The starting design is a 63-residue minibinder that lays its first two helices, and the loop after them, across the strands and neighbouring loops of a YaeQ family protein from Motiliproteus.

Target sequence: MARGSRIFKLKLYLSDMDRHCYEQLDLTLAQHPSESEQRLLTRLLAFGLEYEPGLAFGGGVSSTDEAPIWLRNDFDEVQHWIEIGQPDLERLAKLHKRHPRLSLYAYGANAHRWWHQHQASLSALPKLRFYQLDNTVIETLSEGLRSGAEVQLNRQDDLLYLSVADKQAEMPLTRLLPEA

Starting binder sequence: SRLSEMFEKQLRRAGEVFVEEGDDEEALKILKHMYRFRGFSPAHKEVARRLIEALEEYMRRKR

A model of the two together, with the target as the first chain:
């Protein structure tokens, strides 16, 4: 249980032309005191980008047994584990071995450097889908993030058009792994 | 512009869903998302609004 979490009730308008997925989602996100607004926004965007019926937020940053975002089948077996940030590589390798689908959404000022430093280790995980979000966009949009905010996520040809409240930005959805 | 190209592709997709797939509700959903997108111009949104109205009327009379 995430103690002292701040609760965000958000409306996500998802228009994913690349997956033909159009949703209006009423979401409740708990922000642990140690979770930055940049990480919270990244978690929200990853949720929209990976959305399918049954996708759920897990127990937050304080739980190692639950994903930030995951899809489970009717038997509570994890089908897709979606990780956020720059996790420990030994942990990421264990998640990769354990689960049939693993995605990672990196964000923040250090994300590019982290990728460069660990590229060989990350590339050794053949099932890993690794995305890097533009730090400037995440920083700018997270300033608009508050409970009650409307969030718009539009995706077409891997270009994202985003709004959080009155703030708008666009960025490519950069997939670093698997390599094209 | 890139936003105009995006609008045209989404409109074309709504048309394909409506005509080729026969899925009125999905076409309407696409048009409504286009109307809500803050990045589209007032002129784009007026096109989407008029199409939404026409499709909603069509769906009512079809029953």
């Amino acid at each position: 249980m995430a103690r002292g979490s701040r609760i965000f009730k958000l409306k996500l308008y998802l228009s994913d032309m690349d997956r033909h997925c159009y949703e209006q989602l009423d979401l409740t996100l708990a922000q642990h005191p140690s979770e930055s607004e940049q990480r919270l926004l990244t978690r929200l965007l990853a949720f929209g980008l990976e959305y399918e019926p049954g996708l759920a937020f897990g127990g937050g940053v304080s739980s190692t047994d639950e994903a930030p975002i995951w899809l489970r089948n009717d038997f509570d077996e994890v089908q897709h584990w979606i990780e956020i940030g720059q996790p420990d590589l030994e942990r990421l390798a264990k998640l990769h071995k354990r689960h049939p689908r693993l995605s990672l959404y990196a964000y923040g000022a250090n994300a590019h450097r982290w990728w460069h430093q660990h590229q060989a280790s990350l590339s050794a995980l053949p099932k890993l889908r690794f995305y890097q979000l533009d730090n400037t966009v995440i920083e700018t949009l997270s300033e608009g993030l508050r409970s009650g905010a409307e969030v718009q996520l539009n995706r077409q040809d891997d270009l994202l058009y985003l709004s959080v409240a009155d703030k708008q930005a666009e960025m490519p959805l950069t997939r670093l792994l698997p390599e094209a | 512009s890139r936003l105009s190209e995006m609008f045209e592709k989404q409109l074309r997709r709504a048309g394909e869903v409506f005509v080729e797939e026969g899925d009125d509700e999905e076409a309407l959903k696409i048009l409504k998302h286009m109307y809500r997108f803050r990045g589209f111009s007032p002129a784009h949104k007026e096109v989407a609004r008029r199409l939404i109205e026409a499709l909603e009327e069509y769906m009512r009379r079809k029953r």

The binder's first helix runs past the target's Tyr161, Gln156 and Met17, its second lies against Tyr13 and Tyr22, and its loop reaches Gln152. All structures and outcomes here come from computational predictions of the interface, not from measurements. Each variant is compared with the parent sequence, the best design up to that point, from which it is made.

## Position 2

In the first helix, Arg2 forms a salt bridge with the target's Glu170. What happens on mutating arginine 2 to histidine?

The variant comes out about level in the prediction, so Arg2 stays. His2 rests against the target's Leu159 and Tyr161 and hydrogen-bonds to the latter, which may compensate for the missing salt bridge.

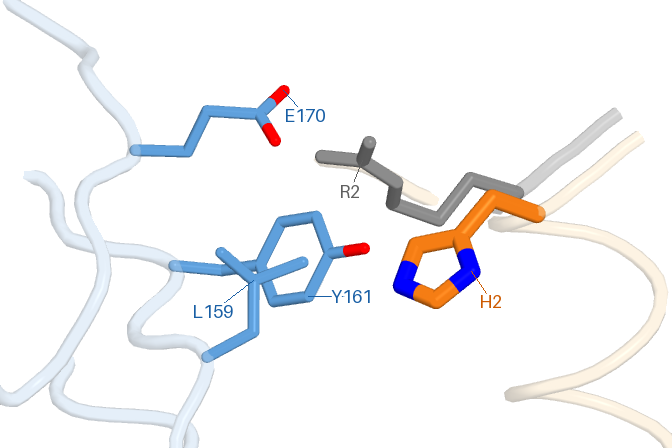
Arginine 2 (gray) to histidine (orange), with the target's Leu159, Tyr161 and Glu170 in blue. Dashes in these pictures mark polar contacts in a single prediction; the text counts only contacts that most of the models share.

## Position 33

His33, in the second helix, touches the target's Tyr13, Tyr22 and Glu23 and hydrogen-bonds to Ser15 and the Leu14 backbone. How does histidine 33 to lysine fare?

It comes out behind in the prediction and is dropped. The binder cannot be placed with confidence, so its contacts are unknown. A long, flexible lysine may be unable to reproduce histidine's hydrogen bonds.

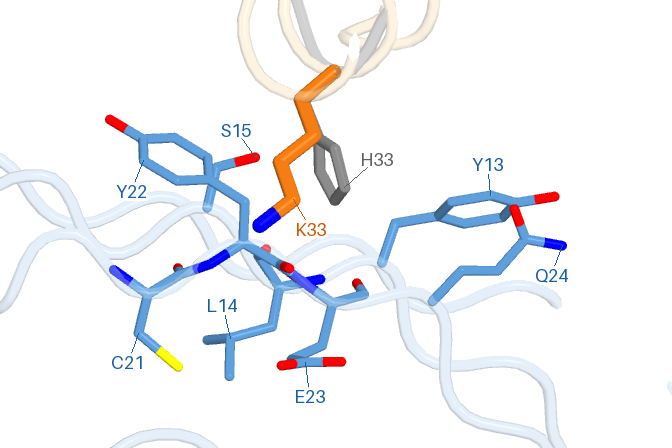
Histidine 33 to lysine, overlaid on the parent's pose, near the target's Tyr13, Leu14, Ser15, Tyr22 and Glu23.

## Position 36

Arg36 ends the second helix, leaning on the target's Tyr13 while its backbone hydrogen-bonds to Gln152. What does arginine 36 to methionine do?

This variant comes out ahead in the prediction and becomes the parent sequence. Met36 keeps the same contacts and perhaps fits the tyrosine ring better than the bulkier arginine. Elsewhere, binder Arg38 gains contact with target Gln168 while the first helix loses some contacts, so the cause is uncertain.

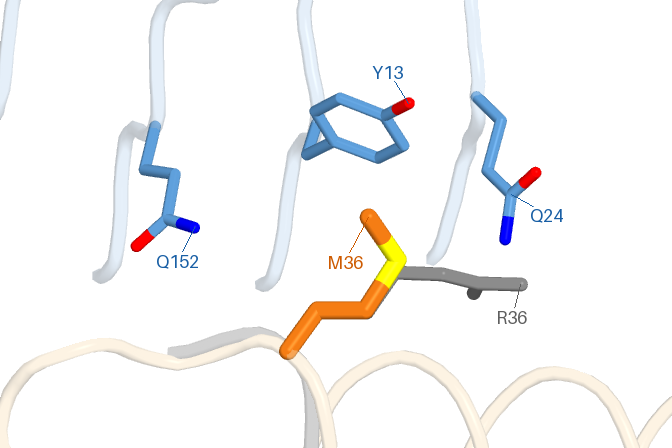
Arginine 36 to methionine, beside the target's Tyr13, Gln24 and Gln152.

## Position 40

Phe40, in the binder's loop, has no consistent contact with the target. What follows from mutating phenylalanine 40 to lysine?

In the prediction the variant comes out far behind, and Phe40 is kept. No reliable placement emerges, so contacts offer no explanation. The ring may support the binder's own fold.

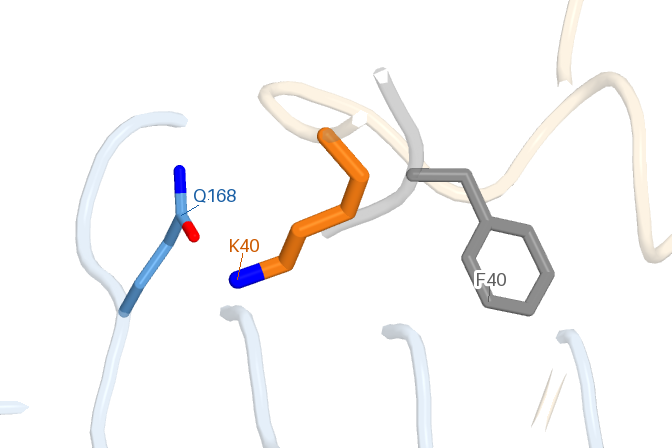
Phenylalanine 40 to lysine, overlaid on the parent's pose, with the target's Gln168.

## Position 29

Lys29, in the second helix, lies against the target's Tyr22, hydrogen-bonds to its backbone and forms a salt bridge with Glu23. How does lysine 29 to arginine compare?

Arginine comes out behind in the prediction, leaving the parent sequence unchanged. It still touches target Tyr22 but makes neither the hydrogen bond nor the salt bridge, suggesting that the shape of the charged group matters here.

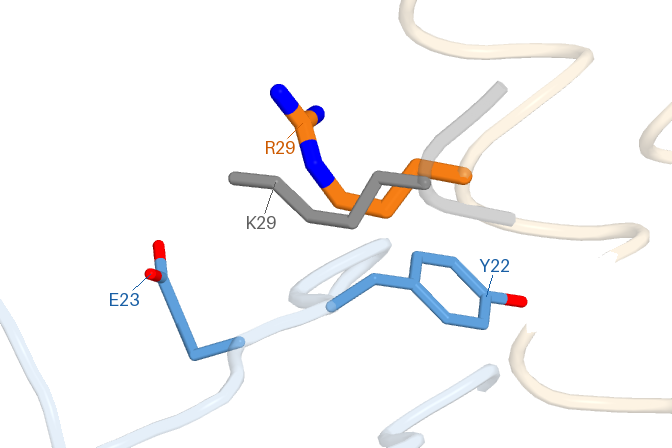
Lysine 29 to arginine, next to the target's Tyr22 and Glu23.

## Position 33 again

His33 now sits among the target's Tyr13, Leu14, Tyr22 and Glu23, hydrogen-bonding to Ser15 and the backbones of Leu14 and Glu23. What about histidine 33 to asparagine?

The mutation comes out far ahead in the prediction and is carried forward. Asn33 preserves those hydrogen bonds and also bonds to target Gln24, while binder Gln10 gains a bond to target Asn154. A compact amide, both donor and acceptor, probably matches the polar groups of these strands better than a ring does.

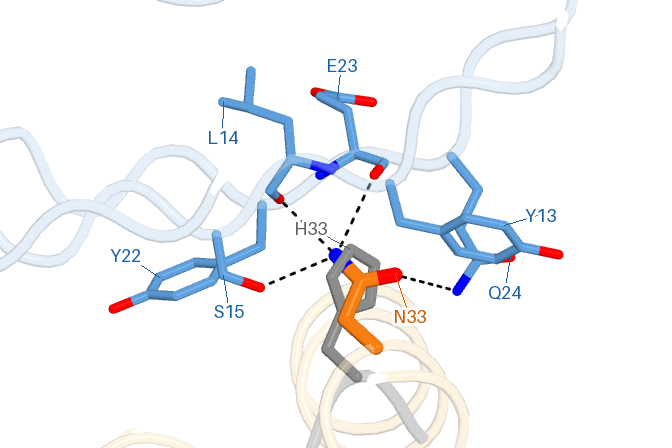
Histidine 33 to asparagine, among the target's Tyr13, Leu14, Ser15, Glu23 and Gln24.

## Positions 9 and 37

Lys9 in the first helix grazes the target's Met17 and Gln156, and Phe37 in the loop covers the target's Gln152, Asn154 and Tyr161. What comes of pairing lysine 9 to arginine with phenylalanine 37 to leucine?

Together they come out far behind in the prediction, and neither is kept. Arg9 touches target Gln156 and pairs with Asp157, but Leu37 misses target Gln152, and binder Gln10 loses its bond to target Asn154. Removing the broad aromatic ring is a plausible cause, though this variant cannot separate the mutations.

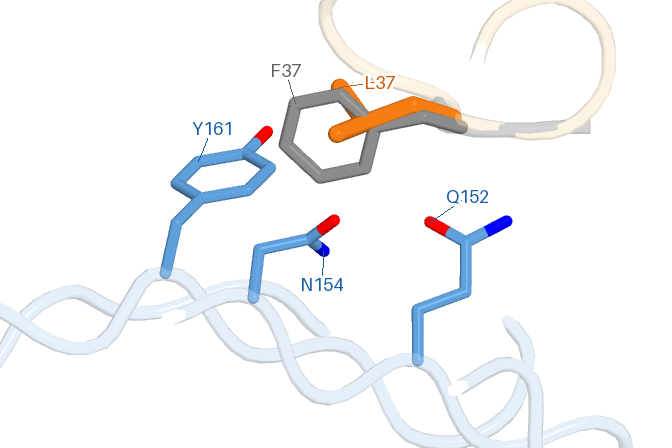
Phenylalanine 37 to leucine, with the target's Gln152, Asn154 and Tyr161.

## Positions 10 and 13

In the first helix, Gln10 touches the target's Met17 and hydrogen-bonds to Asn154, while Arg13 rests on the target's His20 and Tyr22. How do glutamine 10 to aspartate and arginine 13 to methionine fare together?

The pair comes out far behind in the prediction and is discarded. Both new residues keep the packing, but the bond to target Asn154 disappears. Aspartate may be too short, and the pair makes the helix more negative near an acidic surface. Either mutation could be responsible.

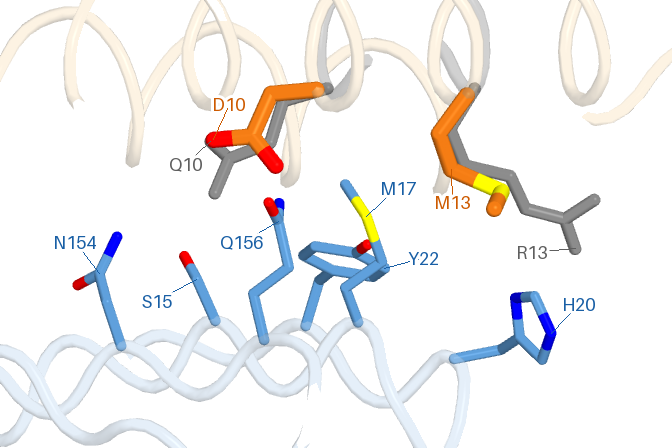
Glutamine 10 to aspartate and arginine 13 to methionine, near the target's Met17, His20, Tyr22 and Asn154.

## Position 30

Ile30, in the second helix, presses against the target's Tyr22. What is the effect of isoleucine 30 to methionine?

Methionine comes out behind in the prediction, so isoleucine remains. Met30 still meets target Tyr22, but binder Arg13 shifts from that ring to target Met17. The stiffer, branched isoleucine may organize this patch better.

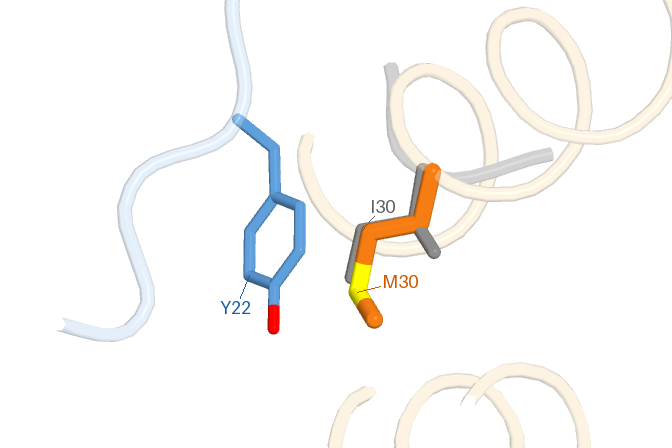
Isoleucine 30 to methionine, beside the target's Tyr22.

## Position 29 again

Lys29 currently touches the target's Tyr22, pairs with Glu23 and hydrogen-bonds through its own backbone to Gln24. Where does lysine 29 to glutamate leave the design?

It comes out far behind in the prediction, and Lys29 stays. Those contacts vanish and Glu29 sits close to the target's Glu23, so repulsion has probably replaced attraction.

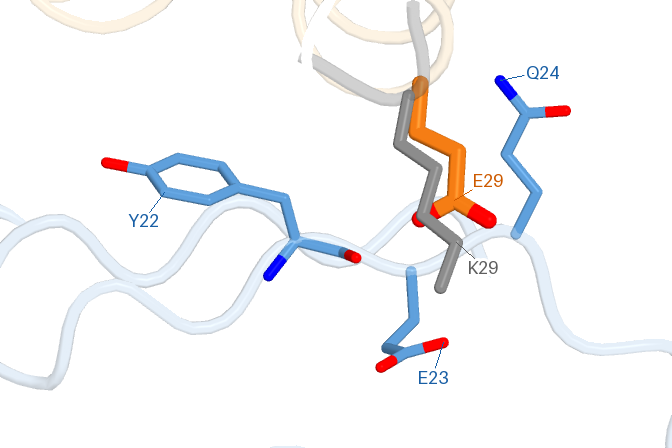
Lysine 29 to glutamate, with the target's Tyr22, Glu23 and Gln24.

## Position 10

Gln10 still contacts the target's Met17 and hydrogen-bonds to Asn154. What happens with glutamine 10 to tyrosine?

Coming out ahead in the prediction, this variant becomes the parent sequence. Tyr10 hydrogen-bonds to the target's Ser15 and Asn154 and nestles against Ser15, Met17 and Tyr22. Its ring seems to fill the space between them while its hydroxyl takes over glutamine's polar role. Binder Glu5 now lies near target Asp157.

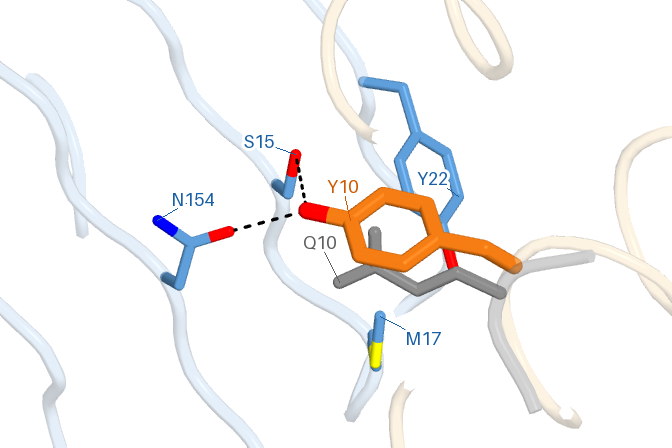
Glutamine 10 to tyrosine, among the target's Ser15, Met17, Tyr22 and Asn154.

## Position 40 again

With Asn33 and Tyr10 in the binder, Phe40 still makes no lasting target contact. How does phenylalanine 40 to lysine fare in this setting?

Once more it comes out far behind in the prediction and is dropped. Lys40 only brushes target Gln168, binder Phe37 leaves target Tyr161, and binder Lys9 loses its salt bridge to target Asp157. Phe40 may therefore help hold other residues in position.

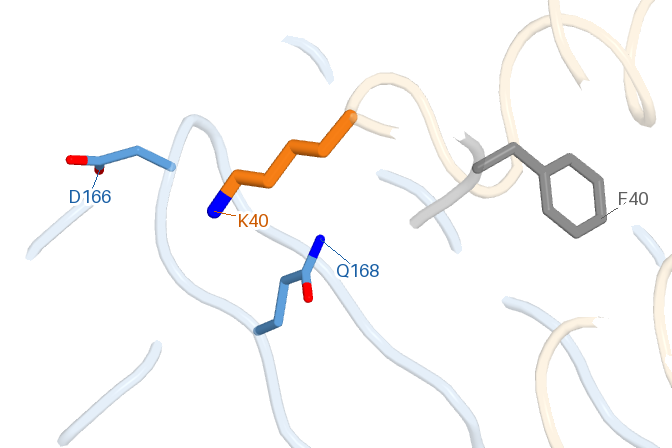
Phenylalanine 40 to lysine, with the parent overlaid on the variant's pose, near the target's Asp166 and Gln168.

## Positions 13 and 26

Arg13 lies on the target's His20 and Tyr22, and Glu26 in the binder's second helix just reaches that tyrosine. What do arginine 13 to glutamine and glutamate 26 to arginine do together?

The prediction puts them about even with the parent sequence, which stands. Gln13 keeps the packing and hydrogen-bonds to target Tyr22 and the Met17 backbone, while Arg26 bonds to the backbone of target His20. Binder Lys29 loses its bond to target Gln24, possibly offsetting these gains.

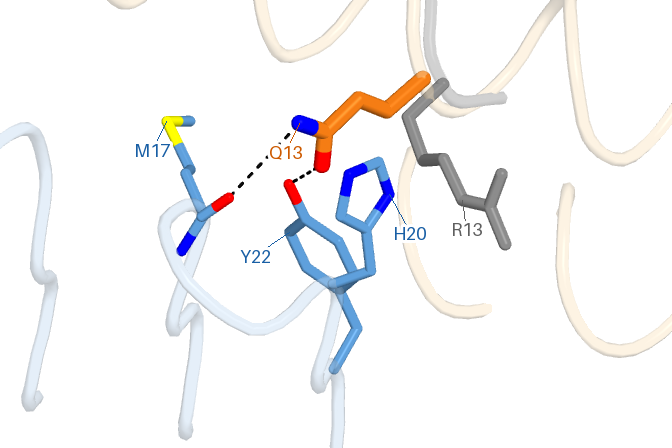
Arginine 13 to glutamine, with the target's Met17, His20 and Tyr22.

## Positions 5 and 9

In the first helix, Glu5 sits near the target's Asp157, while Lys9 pairs with that aspartate and touches the target's Met17 and Gln156. What results from glutamate 5 to lysine plus lysine 9 to arginine?

The variant comes out ahead in the prediction, and both mutations are kept. Each new residue touches target Gln156 and forms a salt bridge with Asp157. Arg9 also pairs with target Asp18 and hydrogen-bonds to Gln156 and the Met17 backbone. Better charge matching with these acidic loops is the likely reason, though neither mutation can be credited alone.

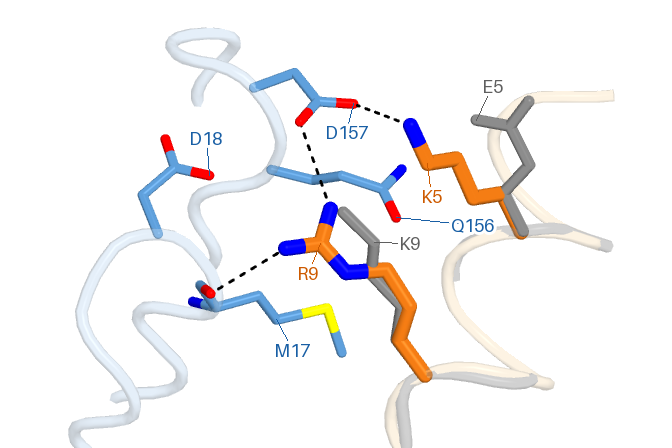
Glutamate 5 to lysine and lysine 9 to arginine, near the target's Met17, Asp18, Gln156 and Asp157.

## Position 36 again

Met36 rests on the target's Tyr13, its backbone bonded to Gln152. How does methionine 36 to lysine compare?

The two come out roughly level in the prediction, so Met36 remains. Lys36 retains these contacts and adds a salt bridge to target Glu150. Its slender chain probably stands in for methionine's, while an exposed salt bridge often adds little.

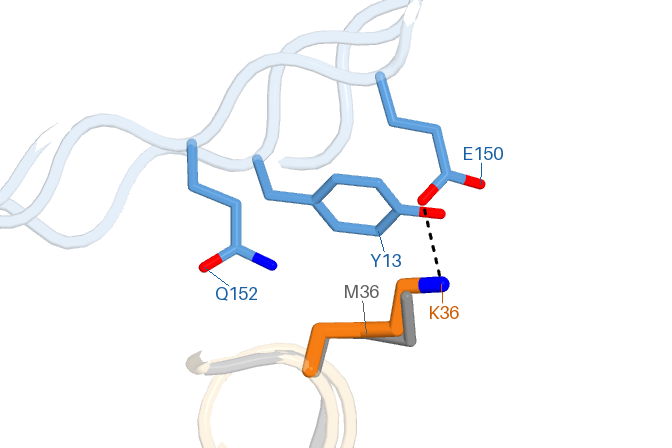
Methionine 36 to lysine, beside the target's Tyr13, Glu150 and Gln152.

## Position 26

Glu26 makes only glancing contact with the target's Tyr22. What does glutamate 26 to asparagine do?

This variant comes out far behind in the prediction and is set aside. Asn26 skims the tyrosine much as before, and binder Arg13 gains a hydrogen bond to target His20. Farther off, binder Arg2 and Lys5 lose contact with target Gln156, and Arg2 with Leu159. The local contacts do not explain so large a drop.

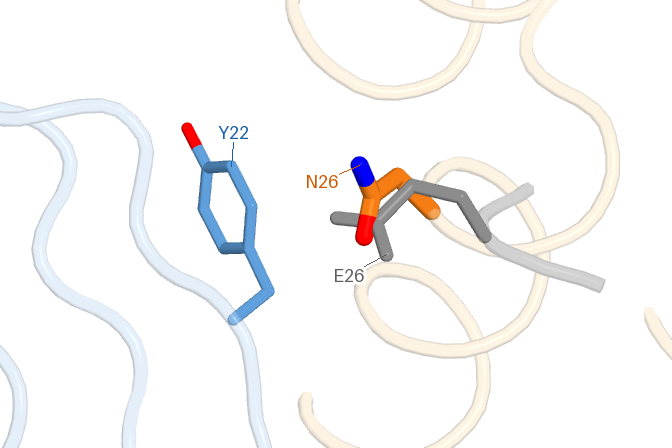
Glutamate 26 to asparagine, near the target's Tyr22.

## Position 9

Arg9 pairs with the target's Asp18 and Asp157, and both touches and hydrogen-bonds to Met17 and Gln156. What follows from arginine 9 to threonine?

Neither comes out clearly ahead in the prediction, and Arg9 is retained. Thr9 keeps contact with target Met17 and a hydrogen bond to Gln156, without the salt bridges. Those appear dispensable, perhaps because binder Lys5 already pairs with target Asp157.

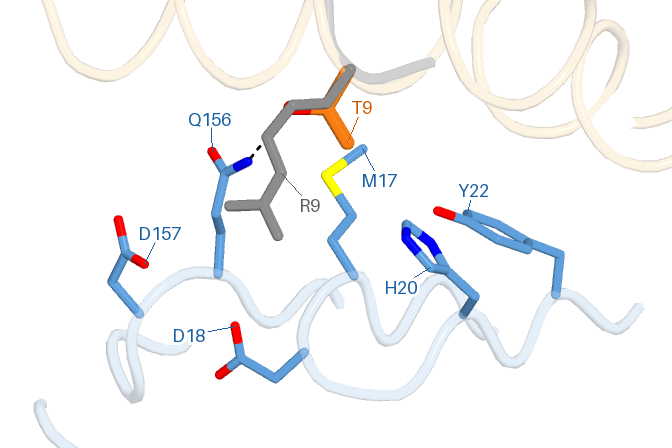
Arginine 9 to threonine, with the target's Met17, Asp18, Gln156 and Asp157.

## Position 26 again

Glu26 still sits at the fringe of the target's Tyr22. What about glutamate 26 to alanine?

Alanine comes out about level in the prediction, and the parent sequence holds. Ala26 makes no persistent target contact, so glutamate seems to contribute little. Asparagine's setback may instead reflect something particular to it, such as its weaker tendency to form a helix.

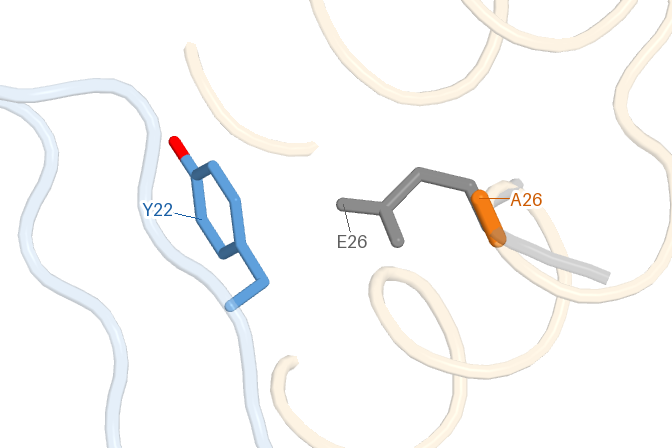
Glutamate 26 to alanine, near the target's Tyr22.

## What the predictions favor

The best design combines glutamate 5 to lysine, lysine 9 to arginine, glutamine 10 to tyrosine, histidine 33 to asparagine and arginine 36 to methionine. It comes out far ahead of the start in the prediction, with a confidently modelled interface.

Final binder sequence: SRLSKMFERYLRRAGEVFVEEGDDEEALKILKNMYMFRGFSPAHKEVARRLIEALEEYMRRKR

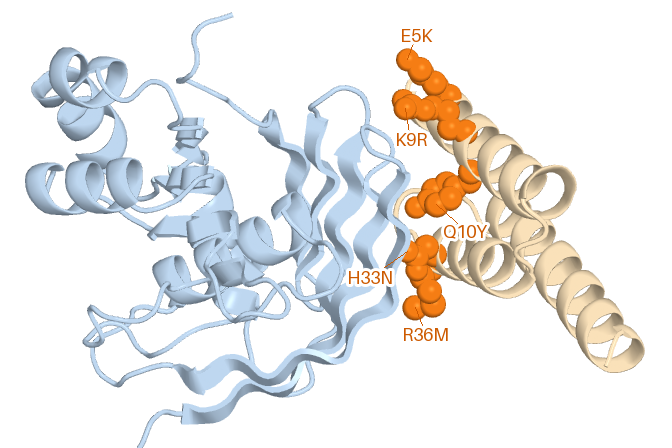
The final complex, with the target pale blue, the binder pale orange and side chains that differ from the start as orange spheres.

Against the target's strands, the predictions favor a compact amide at binder position 33, hydrogen-bonding to backbone and side chains, and a tyrosine at 10 that combines packing with hydrogen bonds. Around the target's Tyr22 and Glu23, they prefer lysine at 29 and isoleucine at 30. Methionine or lysine at 36 suits the target's Tyr13. Near the target's Asp157, they favor a positively charged first helix, although with lysine at 5, threonine serves about as well as arginine at 9.

They disfavor lysine at 33, glutamate or arginine at 29, methionine at 30 and asparagine at 26. Leucine at 37, aspartate at 10 and methionine at 13 are suspect, but only from paired mutations. In the binder's loop, the predictions support keeping phenylalanine at 37, against the target's Asn154 and Tyr161, and at 40, where lysine is costly even though the ring makes no steady contact with the target.